Client: How does a small helical binder cover exposed hydrophobic side chains when hydroxyls and charges lie among them? That is the problem at this site on an anti-sigma factor antagonist from Actinomycetota.

The target is: MELSLQTRTVADNTVLEVGGEIDVYTAPRLRERLLELIAEGERRLLVDLAGVEFLDSTGLGVLVGVQRLLGAQGGHLGLVCRQERILKVFRITGLDRFFDMHFSVEEAAAAISDDDMASPDGEEPGSRAGPTAEDAPEAPGS

The starting minibinder is: PSEEEKKIEKLLKKLKKKNPEPAEDLRDLYDFAKGSPGPKRRALFAAIKADIERFLERREEEEQ

Computed backbone of the complex, before any changes:
């Protein structure tokens, strides 16, 4: 069973570099690693599939489940993939529209960083900009 | 349930006996697929079915 998993940080993203084959035998290791990262508090994950030689439905199932879990915690999952053979699988299944897909880690990290820079605390002084605005609707002054 | 859904359910049960964790991952994909529009659902069902059948066929070869 040949699956390699390496973790690194790029611009506040935790990048899981995946290599080898993702199939019925190896998908549990991929899932366990991603769940461990989420349990450790990582909320911005990139799964880099550049080294993946084979990806089947078990791998797709892991990614769908992780995206749902991470999204429920207010996090974000991005995928990095350049192999046309792998991308075709995502296109045929429609999962290319379900996942946030990029051609490189640098591209994915830049897209997320732009979003952060677009809405920092300095957007408007005294205004609600971001998560604290979620608590405002509980105020009696509706 | 459709004939295809019944087939996939049987395959998922067979896979679960041999590899319960991957079967649960494919269950997640299958449940996602059931909520998908027709063409994407068919593509996901076809992928799930083909992959389970290929895995079960490979296991039979190994047992010989």
């Amino acid at each position: 069973m040949e699956l390699s998993l390496q973790t690194r940080t790029v611009a506040d993203n935790t990048v899981l570099e995946v290599g080898g084959e993702i199939d019925v035998y190896t998908a549990p290791r991929l899932r366990e690693r991603l769940l461990e990262l989420i349990a450790e508090g990582e909320r911005r994950l990139l799964v880099d599939l550049a080294g993946v030689e084979f990806l089947d439905s078990t791998g797709l199932g892991v990614l769908v489940g992780v995206q749902r879990l991470l999204g429920a915690q207010g996090g974000h999952l991005g995928l990095v993939c350049r192999q046309e053979r792998i991308l075709k699988v995502f296109r045929i299944t429609g999962l290319d529209r379900f996942f946030d897909m990029h051609f490189s880690v640098e591209e994915a990290a830049a897209a997320i960083s732009d979003d952060d820079m677009a809405s920092p605390d300095g957007e408007e002084p005294g205004s609600r900009a971001g998560p604290t605005a979620e608590d405002a609707p509980e105020a009696p002054g509706s | 349930p459709s004939e295809e859904e019944k087939k996939i359910e049987k395959l998922l049960k067979k896979l679960k006996k041999k590899n319960p964790e991957p079967a649960e991952d494919l269950r997640d994909l299958y449940d996602f697929a059931k909520g998908s529009p027709g063409p994407k659902r068919r593509a996901l069902f076809a992928a799930i079915k083909a992959d389970i059948e290929r895995f079960l066929e490979r296991r039979e070869e190994e047992e010989q």

Consultant: Burying nonpolar surface is generally favorable, but polar groups stripped of water need new partners. The binder meets this mixture with its second and third helices. All structures and binding effects here are computed, not measured.

Client: What does L44Y do in the binder's third helix?

Consultant: It is predicted to impair binding severely. Leucine rests against target T93, whereas the tyrosine variant cannot be placed reliably on the target. The larger ring may lack room.

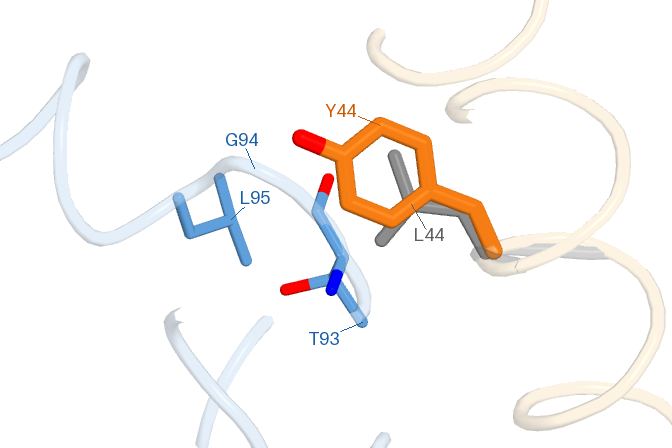
L44Y overlaid on the earlier pose near target T93, G94 and L95, with the old side chain gray, the new orange and target residues blue. The close-ups each come from a single predicted structure, whose polar contacts are dashed; the text follows the consensus of the predictions, so the two can differ.

Client: And F32N, in the second helix?

Consultant: This too is predicted to impair binding greatly. Phenylalanine spans target V64, L95 and F98, while asparagine reaches only V64, probably leaving that hydrophobic patch poorly covered.

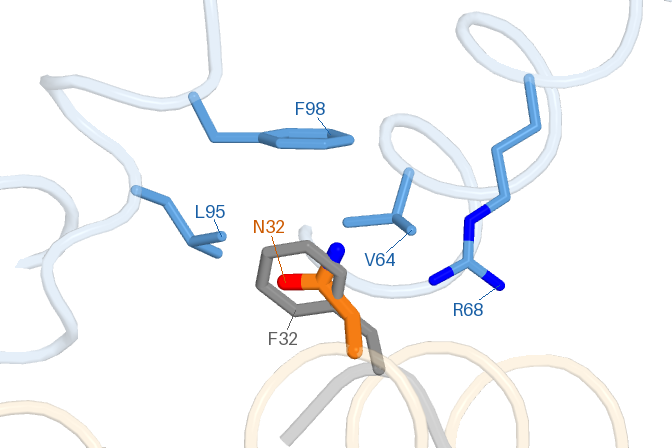
F32N with target V64, R68, L95 and F98.

Client: What about F55Y, in the third helix?

Consultant: The mutation is predicted to improve binding, and this variant becomes the working design. Either ring lies against target V24 and Y25, so the contacts leave the hydroxyl's benefit unexplained.

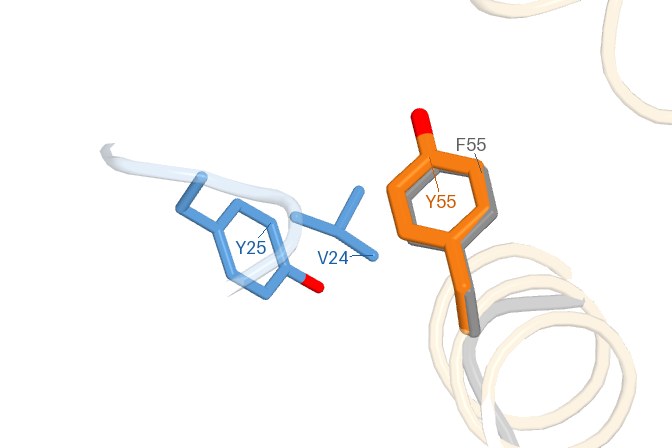
F55Y beside target V24 and Y25.

Client: How does the loop mutation S36D fare?

Consultant: It is predicted to impair binding. Neither residue holds a lasting target contact. Elsewhere, binder F32 gains contact with target V64, but binder E24 loses a salt bridge to target R31, so the effect may be indirect.

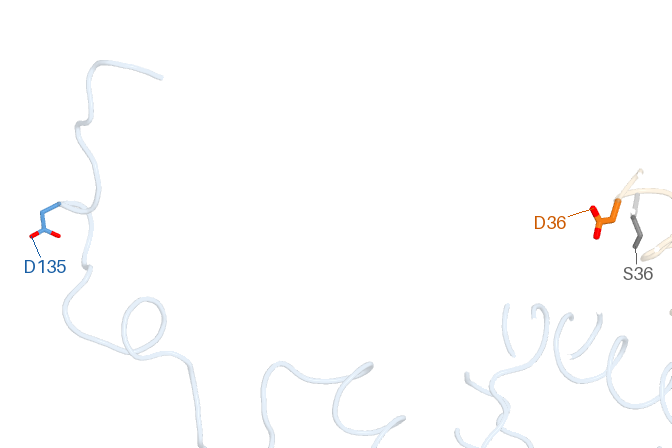
S36D with target D135.

Client: Suppose N19Y, L26V and Y55F come together?

Consultant: Predicted binding is essentially unchanged, so the working design stays. Loop residue 19 packs more fully on target V24, and valine keeps leucine's contacts with target S57 and T58. Ring 55 retains target V24 but trades Y25 for D56 and T58. Gains and losses may cancel.

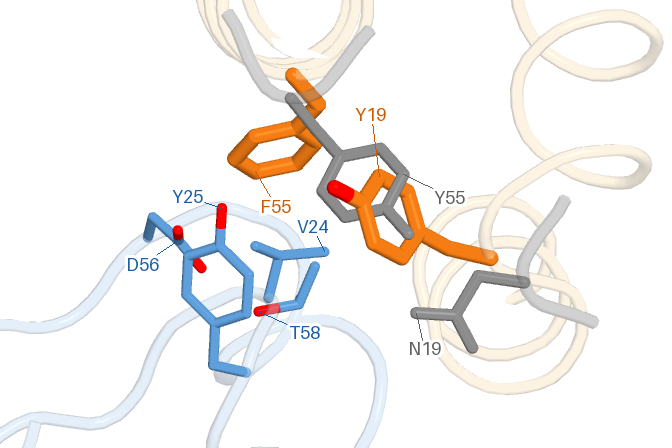
Y55F and N19Y among target V24, Y25, D56 and T58.

Client: What happens with E21T, in the second helix?

Consultant: Threonine is predicted to impair binding. It keeps glutamate's contact with target P28 and adds R31, but binder K40 loses its hydrogen bond to the backbone of target R91. That distant loss might outweigh the local gain.

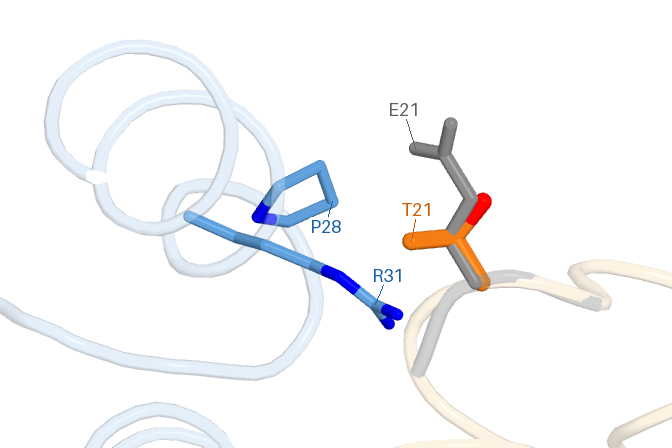
E21T near target P28 and R31.

Client: And D25E, a helical turn along?

Consultant: It is predicted to impair binding sharply. Aspartate forms a salt bridge with target R31 and sits against G61 and V62. Glutamate still touches target R31 and V62, but loses the bridge and the G61 contact. The charge is identical, so the extra length probably fits badly.

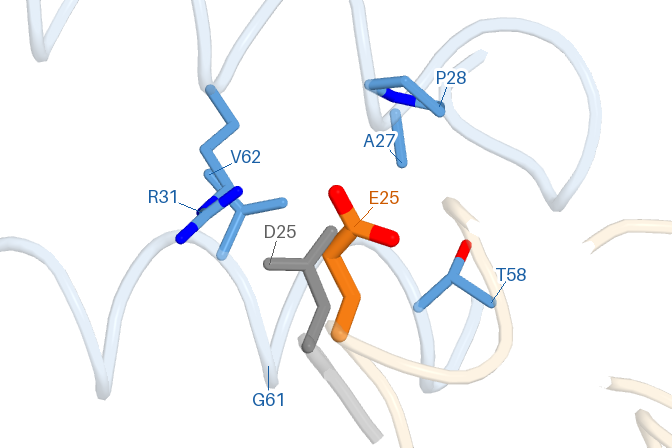
D25E with target P28, R31, T58, G61 and V62.

Client: What comes of D25T, L26Q and G35A, all in that helix?

Consultant: Together they are predicted to improve binding, and all enter the working design. Threonine gives up the salt bridge but nestles against target T58, G61 and V62. Glutamine hydrogen-bonds to target S57 and T58, where leucine only packed, plausibly suiting those polar residues better. Position 35 makes no stable target contact, and binder K40 loses its hold on target R91 and T93. No single mutation can take the credit.

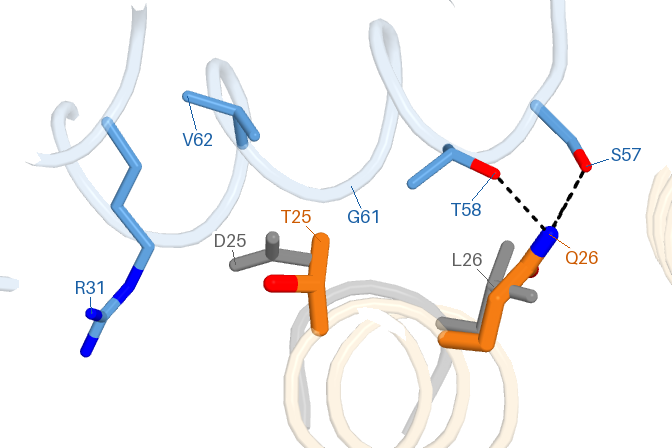
D25T and L26Q facing target R31, S57, T58, G61 and V62.

Client: How about P22T, D28N and A47M?

Consultant: This set is predicted to improve binding and is carried forward. In the third helix, alanine only grazes target S57, whereas methionine packs against S57, L60 and V89, perhaps filling a hydrophobic gap. Threonine keeps proline's contact with target V24 but loses P28, and residue 28 stays peripheral, near target R68. Their separate contributions are unresolved.

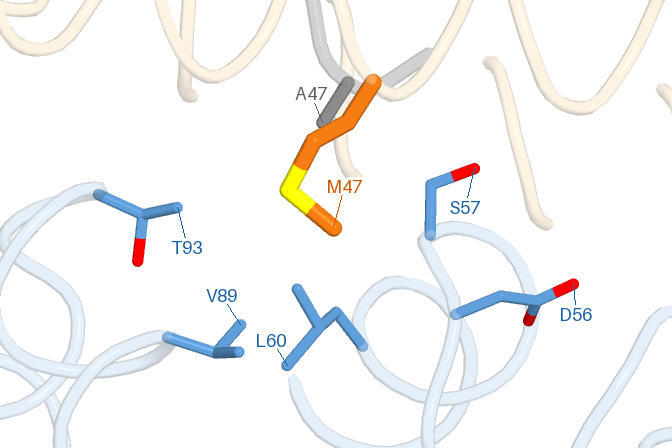
A47M with target D56, S57, L60, V89 and T93.

Client: What do F32K, L44K and M47R do?

Consultant: They are predicted to impair binding drastically, and no dependable bound arrangement emerges. The old side chains cover target residues including L60, V89, T93, L95 and F98. Burying charges against that largely nonpolar surface is probably costly.

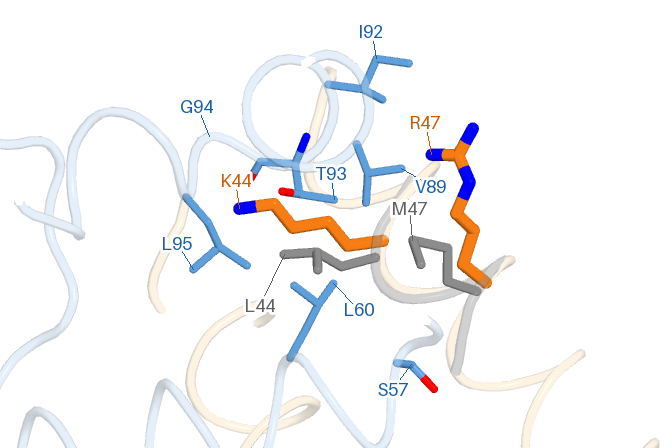
M47R and L44K overlaid on the earlier pose near target S57, L60, V89 and T93.

Client: And E63A, near the binder's C-terminus?

Consultant: Binding is predicted to stay about the same, and the mutation is not kept. Neither side chain steadily engages the target.

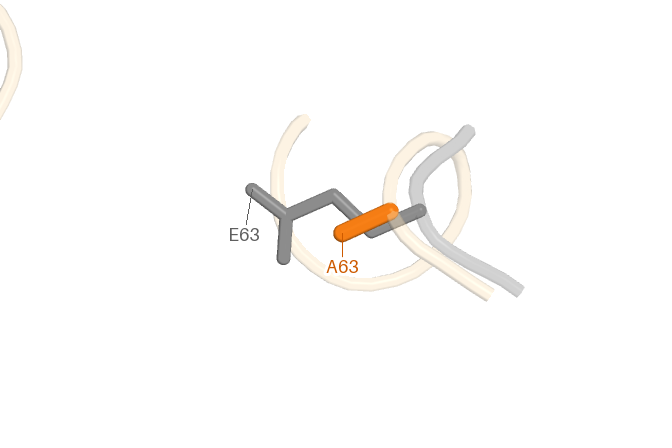
E63A, with no target residue near enough to draw.

Client: What follows from E21Y, M47K and D51K?

Consultant: The variant is predicted to impair binding heavily. Tyrosine touches target P28 in place of glutamate's salt bridge to R31. Lysine 47 leaves target S57, L60 and V89 for T93. Lysine 51 turns a like-charge encounter with target D56 into a salt bridge, but sacrifices aspartate's hydrogen bonds to target S57. Binder Q26 also loses its bond to target T58. The new charge pairing apparently cannot repay the combined losses.

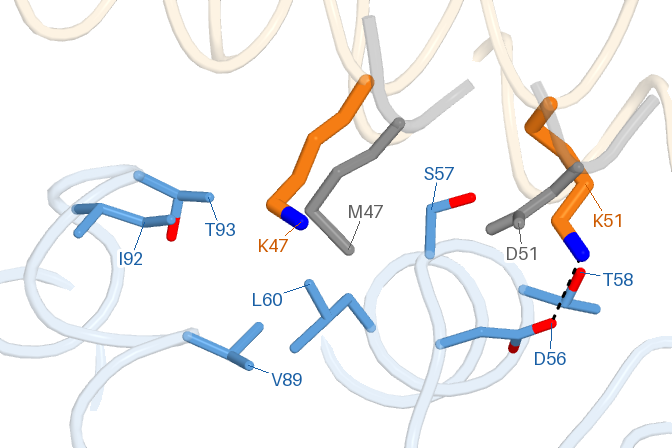
M47K and D51K around target D56, S57, L60, V89 and T93.

Client: Where do N28Q, F32Q and M47S lead?

Consultant: They are predicted to impair binding. Both glutamines hydrogen-bond with target R68, at position 28 through a backbone bond. However, residue 32 loses target L95 while keeping F98, and serine merely brushes target S57, abandoning L60 and V89. The added polar contacts seem a poor exchange for that packing.

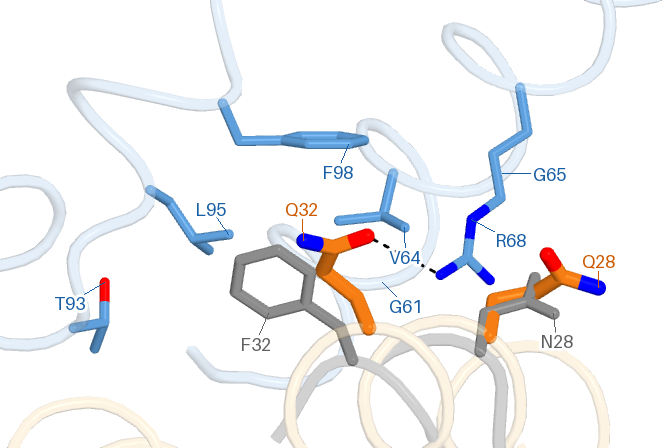
F32Q and N28Q near target G65, R68, L95 and F98.

Client: What about N28Y, F32D and D51K?

Consultant: This combination is predicted to impair binding profoundly. With no trustworthy pose, the new contacts are unknown. Possible causes are added bulk at position 28, a charge replacing the ring on target L95 and F98, and removal of the aspartate bonded to target S57.

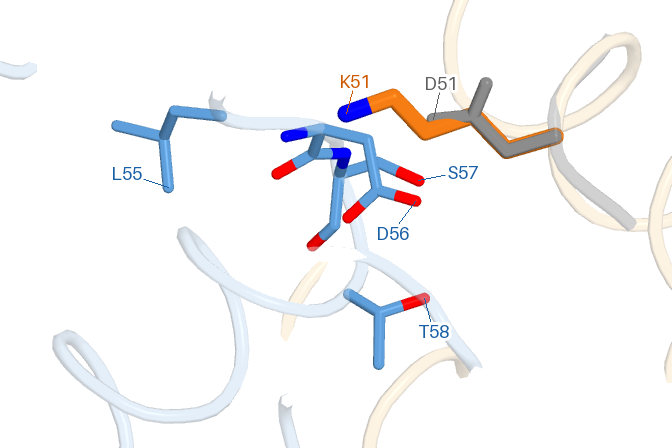
D51K overlaid on the earlier pose beside target L55, D56, S57 and T58.

Client: How do L29T, A35W and E62V fare?

Consultant: Jointly they are predicted to impair binding severely. Leucine, in the second helix, lies on target S57 and L60, while threonine instead hydrogen-bonds to the target backbone at S57 and G61. Neither the tryptophan nor the valine settles on the target. Lost leucine packing is thus a plausible cause, though not an isolated one.

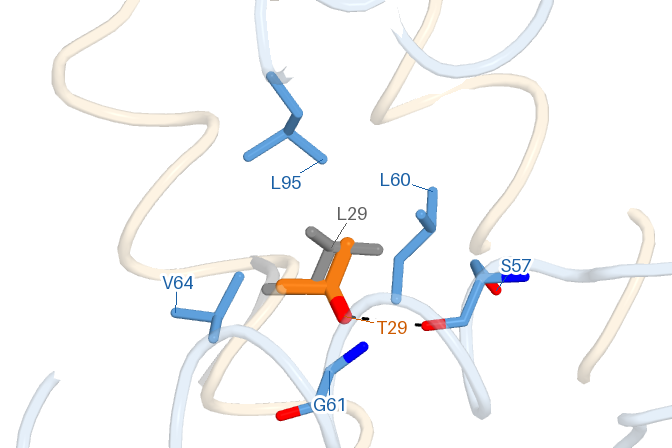
L29T with target S57, L60, G61, V64 and L95.

Client: And N28V, F32I and A43M?

Consultant: These are predicted to impair binding. Valine packs against target V64 and methionine against target I92, which their predecessors hardly reach. Isoleucine meets target V64 and F98 but misses L95, so a branched chain may not substitute for the broad ring.

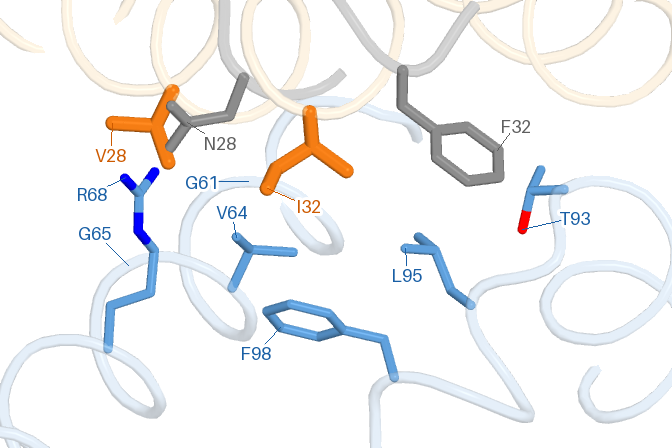
F32I and N28V near target V64, R68, L95 and F98.

Client: Which design is best overall?

Consultant: The working design carrying P22T, D25T, L26Q, D28N, G35A, A47M and F55Y. It is predicted to bind far better than the start, with a confidently modelled interface.

Its sequence is: PSEEEKKIEKLLKKLKKKNPETAETQRNLYDFAKASPGPKRRALFAMIKADIERYLERREEEEQ

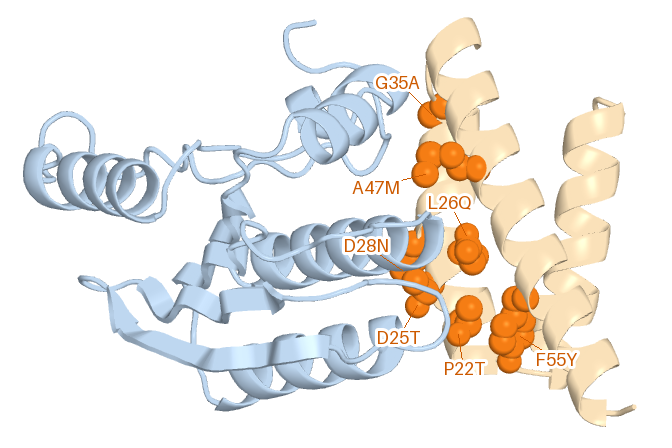
The final complex, with the target pale blue, the binder pale orange and side chains differing from the start as orange spheres.

Client: So what does this target want from a binder?

Consultant: The predictions favor hydrophobic coverage: binder F32 on target L95 and F98, binder L29 and M47 around target L60, and binder L44 on target T93. At binder position 55, they prefer tyrosine against target V24 and Y25.

They also favor well-fitted polar residues: a compact threonine at binder position 25 against target G61 and V62, binder Q26 hydrogen-bonding to target S57 and T58, and binder D51 bonding to target S57 despite the like charge nearby. At the edges, binder E21 pairs with target R31, and binder K40 reaches the backbone of target R91. Several of these preferences rest on grouped mutations or on contacts alone.

They disfavor tyrosine at binder position 44, glutamate at 25, loss of the ring at 32, and combinations that put charges or small polar groups into the hydrophobic contacts, even when a new hydrogen bond or salt bridge comes with them.